# Side-chain variation in a minibinder against glutaredoxin

The target is glutaredoxin, a small protein that catalyzes thiol–disulfide exchange.

Target sequence: MANIEIYTKATCPFCHRAKALLNSKGVSFQEIAIDGDAVKREEMIKRSGRTTVPQIFIDAQHIGGCDDLYALDARGGLDPLLR

Starting binder (84 residues): NRLKRRIKVASKGFLRRMRKFLHREFRKLGVPGIANSVLKMSDEEFLLVLQDMVDSAEATIAEGPSSMARWYRKFYDFAEANVN

Co-folded model of the target and the binder:
């Protein structure tokens, strides 16, 4: 079972869109909210090199943001990582 | 920044136009839960959401071209056109 982490903000539409894709695959994930949490925001930036949400990690591999997750799925690369 | 400052003192008319805009755009994006929330939340909450969305828009646009950047550009331009 893959370890999925997604960094989010509560009102981020692309965070919800990324979660919708993961939910459609029937997988669980750990949501890491950065709203008002400087420690978690710094953690996300250090791990991803990005300042924007969402940022998705699968088994500690940085997948990227929402566009990156959907592109990975479109080329058939997501399902193998989720198994 | 200038847009965030203008939003802070914006009229109820501006807020109504933004709720309608975001409800429509969030539904088109496939996130109806957020779409419904922006109709229901208080004006105070909604102002904070708009401020945060401006920050997100600026950061996402600065990262370069993407579908996210195009969506946030549309949001930013609409807010700018309607805040005065």
């Amino acid at each position: 079972m893959a370890n999925i982490e997604i960094y989010t903000k509560a009102t981020c539409p692309f965070c919800h869109r990324a979660k919708a894709l993961l939910n459609s695959k029937g997988v669980s994930f750990q949501e890491i909210a950065i709203d008002g949490d400087a420690v978690k925001r710094e953690e996300m930036i250090k791990r991803s090199g990005r300042t924007t949400v969402p940022q998705i990690f699968i088994d500690a591999q940085h997948i990227g943001g929402c566009d990156d997750l959907y592109a990975l799925d479109a080329r058939g690369g997501l399902d193998p990582l989720l198994r | 920044n200038r847009l965030k400052r203008r939003i802070k003192v914006a009229s109820k008319g501006f807020l109504r136009r933004m709720r309608k805009f975001l409800h429509r755009e969030f539904r088109k994006l496939g996130v109806p839960g957020i779409a419904n929330s922006v109709l229901k939340m208080s004006d105070e909450e909604f102002l904070l959401v708009l401020q945060d969305m401006v920050d997100s828009a600026e950061a996402t646009i600065a990262e370069g071209p993407s579908s996210m950047a195009r969506w946030y550009r549309k949001f930013y331009d609409f807010a700018e056109a309607n805040v005065n």

The site on the target comprises helical residues P13, F14, H16, R17, A20 and D67, together with the loop segments K9 to C12 and R50 to T52. All structures and effects on binding described here are computed, and none has been tested experimentally.

In the starting design, binder F26, L29, V31, I34 and V49 cover the target stretch from T11 to R17, while binder M68, W71 and Y72 gather around target F14. Polar contacts join binder D52 to target K9, binder E63 to target T52, and binder S67 and M68 to target D67. Mutations are always in the binder, and each round is compared with the current lead, initially the starting design.

## Round 1. I34M and Y72I

Together, I34M and Y72I are predicted to impair binding. In binder helix 3, M34 adds target C12 and P13 to the existing contacts with target T11 and H16. In helix 5, however, I72 does not keep the tyrosine's contact with target F14, and binder M68 loses its packing and backbone hydrogen bond with target D67. These losses may outweigh the methionine's longer reach. The starting design remains the lead.

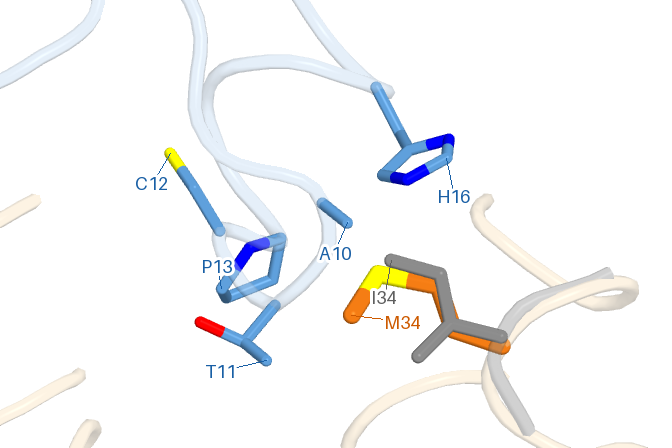
I34M beside target T11, C12, P13 and H16, with the old side chain in gray, the new one in orange and target residues in blue. Throughout, dashed lines are the polar contacts of just the one model drawn; a bond that most other predictions lack is treated as absent in the text.

## Round 2. L29D

L29D gives a predicted loss. The leucine, in binder helix 2, lies against target P13, F14 and R17 and makes a backbone hydrogen bond to that arginine, whereas aspartate retains only the proline contact. No salt bridge forms with target R17, suggesting that nonpolar bulk serves this position better than a complementary charge. The leucine stays.

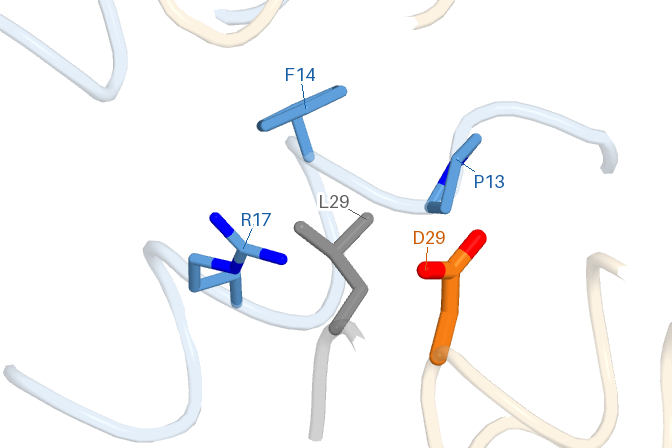
L29D with target P13, F14 and R17.

## Round 3. E63S and M68H

With E63S and M68H, the modelled interface deteriorates sharply. Shortening E63 in binder helix 4 removes its hydrogen bond and packing with target T52. Binder H68 still meets target F14 and hydrogen-bonds to target D67, but the backbone bonds from binder positions 67 and 68 to that aspartate disappear. Either mutation could be responsible, and neither is kept.

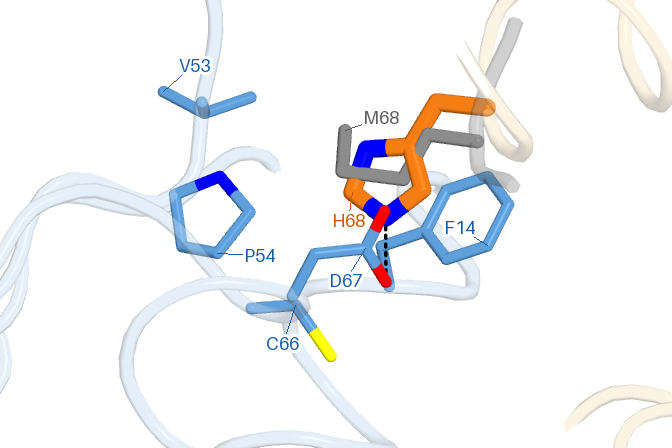
M68H with target F14, C66 and D67.

## Round 4. S66T

S66T leaves predicted binding essentially unchanged. The binder's loop serine only grazes target D67, while threonine forms a hydrogen bond to it. Such a bond may gain little over the bonds to water that it replaces. The current lead stands.

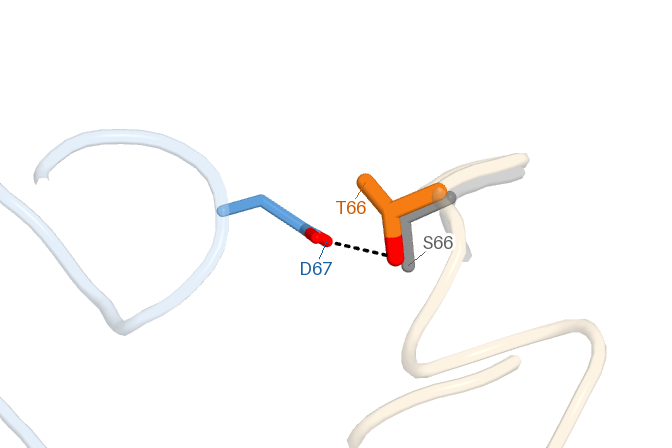
S66T beside target D67.

## Round 5. I34A and S56R

The variant carrying I34A and S56R is predicted to bind far worse. Alanine gives up the isoleucine's packing against target T11 and H16. In binder helix 4, R56 reaches target C12 but places a positive charge near target K9, which the serine scarcely contacted. Lost packing and repulsion are both plausible causes, and the pair is dropped.

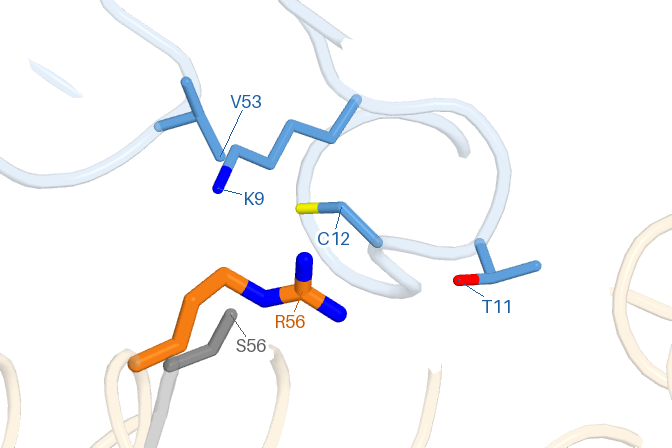
S56R with target K9, T11, C12 and V53.

## Round 6. S67P

S67P is predicted to improve binding. In binder helix 5, proline trades the serine's hydrogen bonds with target D67 for packing against the same residue, and binder M68 gains contact with target C66. Proline restricts the backbone and may steady the beginning of this helix enough to repay the lost bonds. This variant becomes the current lead.

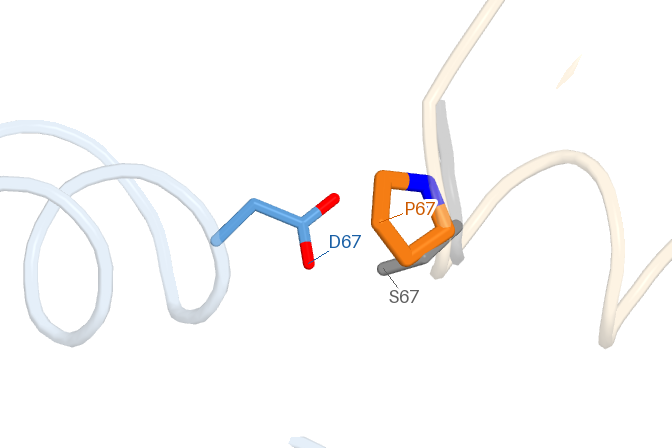
S67P beside target D67.

## Round 7. V49L and A59L

V49L and A59L make no appreciable difference in the model. Both lie in binder helix 4, where L49 rests on target T11 as valine did, and L59, like alanine, hardly reaches target T51 and T52. Binder D52 gains a hydrogen bond to target T11, but some packing on target K9 and C66 is lost. The extra bulk appears to add little and is not retained.

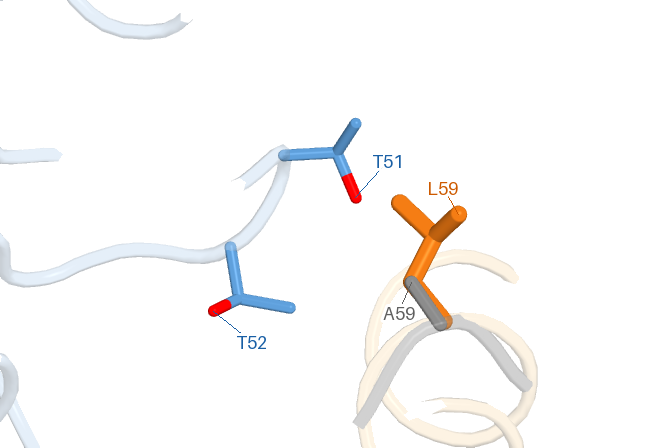
A59L with target T51 and T52.

## Round 8. T60N

Predicted binding is about the same with T60N. Asparagine, in binder helix 4, makes fuller contact with target T52 than threonine did. Binder E63 also gains packing on target R50, while binder D52 loses packing on target K9. These shifts may offset each other, and the current lead is unchanged.

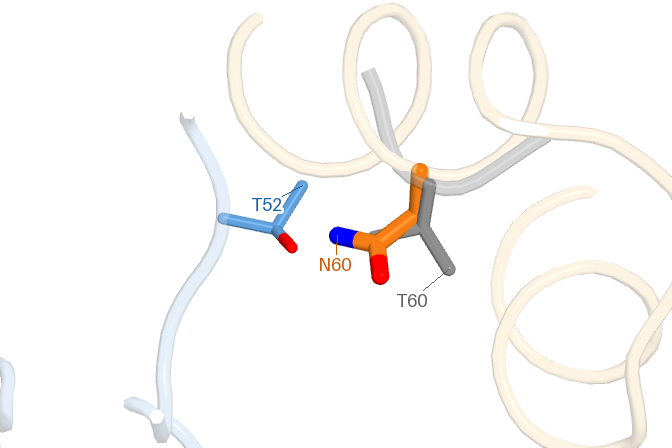
T60N beside target T52.

## Round 9. V31I and I34F

Combining V31I and I34F yields a predicted gain. Binder loop residue I31 keeps the valine's contacts with target H16 and R17 and extends to target P13. At binder position 34, where isoleucine contacts target P13 and H16 in the current lead, phenylalanine also covers target T11. Binder D52 gains a hydrogen bond to that threonine as well. The larger nonpolar side chains probably fill this surface better, although their contributions cannot be separated. Both are carried forward.

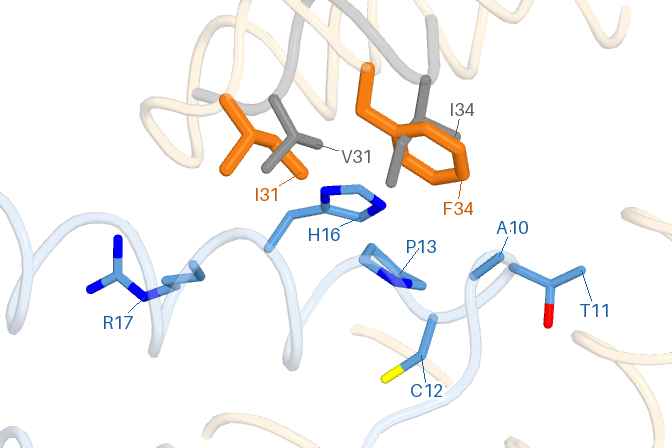
V31I and I34F with target T11, P13, H16 and R17.

## Round 10. D52S and E63W

D52S with E63W makes the design less likely to bind, by the model. Binder S52 preserves the hydrogen bond to target T11 but cannot form the salt bridge with target K9. Binder W63 leans on target R50, abandoning the glutamate's hydrogen bond and packing with target T52. Acidic side chains seem better suited to these loops, each of which carries a basic residue. Neither mutation is kept.

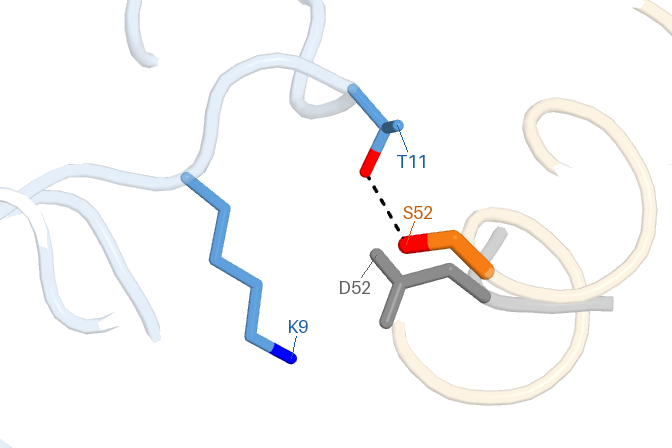
D52S with target K9 and T11.

## Round 11. M68H and Y72F

A large predicted loss follows M68H and Y72F. Binder H68 touches the same target residues as methionine, but a side-chain hydrogen bond to target D67 replaces the backbone one. Binder F72 stays against target F14, while binder L29 loses packing on target R17. These modest changes do not readily explain the size of the loss. Round 3 also casts suspicion on histidine, though neither round isolates it. The pair is discarded.

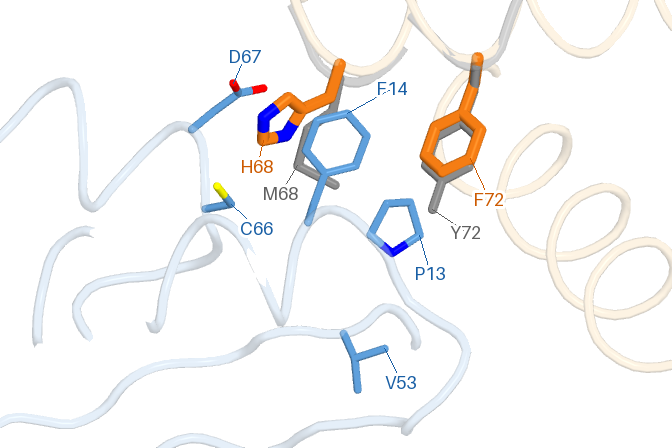
M68H and Y72F with target P13, F14, C66 and D67.

## Round 12. F34I and P67S

F34I and P67S, which restore starting residues, are predicted to impair binding severely. Binder I34 contacts only target H16, giving up the ring's coverage of target T11 and P13. Binder S67 recovers its hydrogen bonds to target D67 but lacks the rigidity of proline. The result is consistent with rounds 6 and 9, and the current lead keeps F34 and P67.

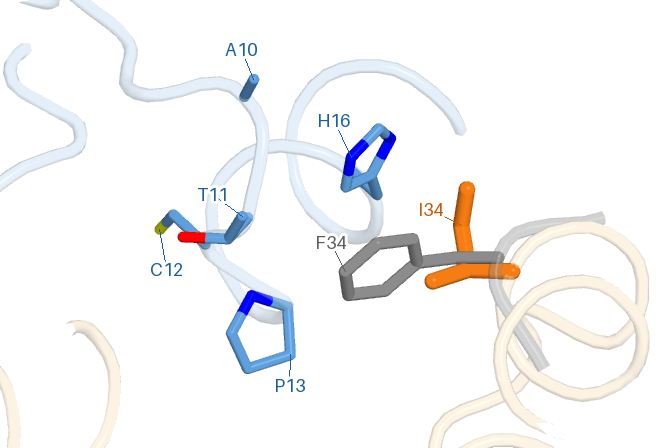
F34I with target T11, P13 and H16.

## Round 13. F34Y and M68S

The modelled interface improves with F34Y and M68S. Binder Y34 preserves the ring's packing and adds a hydrogen bond to the backbone of target T11. Binder S68 gives up packing on target C66 and D67 but keeps contact with target F14 and the backbone bond to target D67. Its side chain also bonds to that aspartate, as does binder S66. Well-placed hydroxyl groups may explain the gain, though neither mutation can be credited alone. Both enter the current lead.

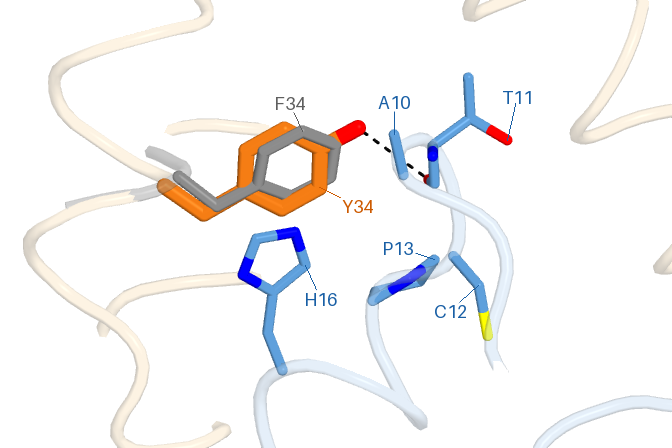
F34Y with target T11, P13 and H16.

## Round 14. V49N and S66Y

With V49N and S66Y, the design is predicted to bind worse. Binder N49 packs against target T11, which valine only brushes in the current lead, but binder Y66 loses the serine's hydrogen bond to target D67. Since gaining such a bond mattered little in round 4, the bulk of tyrosine or the cost of desolvating asparagine may also contribute. The pair is set aside.

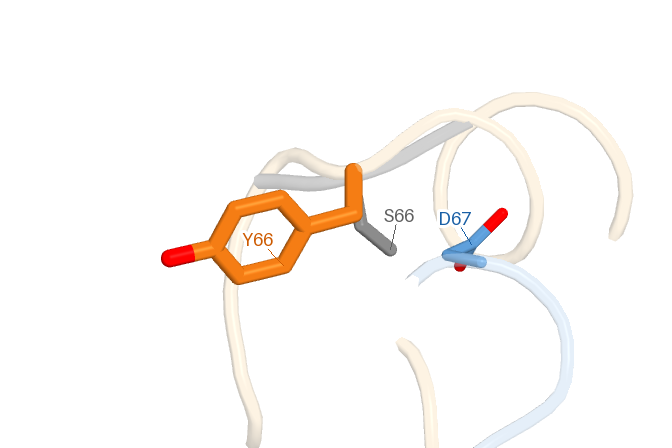
S66Y beside target D67.

## Round 15. F26D and L29V

F26D and L29V produce a large predicted loss. In binder helix 2, D26 retains almost none of the phenylalanine's contact with target P13. Binder V29 keeps the backbone hydrogen bond to target R17 but no longer packs against it or target F14. Removing nonpolar cover while introducing a charge is the likely cause. The current lead stands.

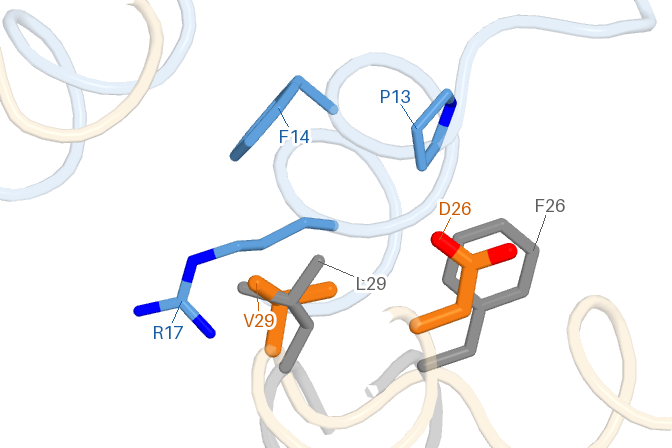
F26D and L29V with target P13, F14 and R17.

## Round 16. F26M

F26M is roughly neutral for predicted binding. Methionine sits against target P13 just as phenylalanine does, suggesting that a sizeable nonpolar side chain suffices without an aromatic ring. The binder keeps F26.

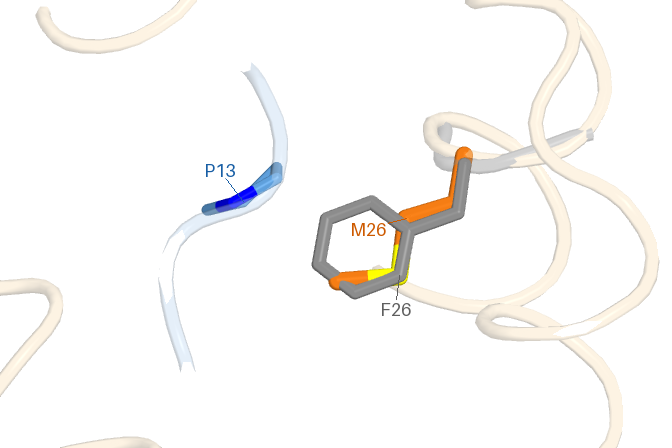
F26M beside target P13.

## Final design

The best design overall comes from round 13 and carries V31I, I34Y, S67P and M68S. It is predicted to bind far better than the starting design, and its interface is modelled with confidence.

Final binder sequence: NRLKRRIKVASKGFLRRMRKFLHREFRKLGIPGYANSVLKMSDEEFLLVLQDMVDSAEATIAEGPSPSARWYRKFYDFAEANVN

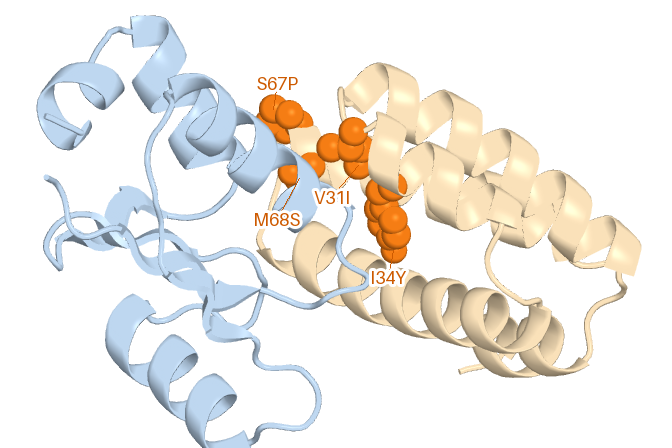
The final complex, with the target in pale blue, the binder in pale orange and side chains that differ from the start as orange spheres.

## What the target favors in a binder

The predictions favor broad nonpolar coverage of target P13, F14, H16 and R17. The binder supplies this through phenylalanine or methionine at 26, leucine at 29, isoleucine at 31 and an aromatic ring at 34, supported by M53, W71 and Y72. Tyrosine at 34 can also bond to the backbone of target T11.

Around this patch, the models favor acidic binder residues, with D52 facing target K9 and T11, and E63 facing target R50 and T52. Opposite target D67, the preferred binder arrangement is proline at 67 between small hydroxyl-bearing residues at 66 and 68.

Aspartate at binder position 29 is disfavored on its own. Other cautions rest on paired mutations and are less certain. On that evidence, the predictions favor binders that avoid aspartate at 26, shortened side chains at 29 or 34, loss of the acids at 52 and 63, a positive charge at 56 near target K9, a bulky ring at 66, histidine at 68, and loss of the aromatic ring at 72.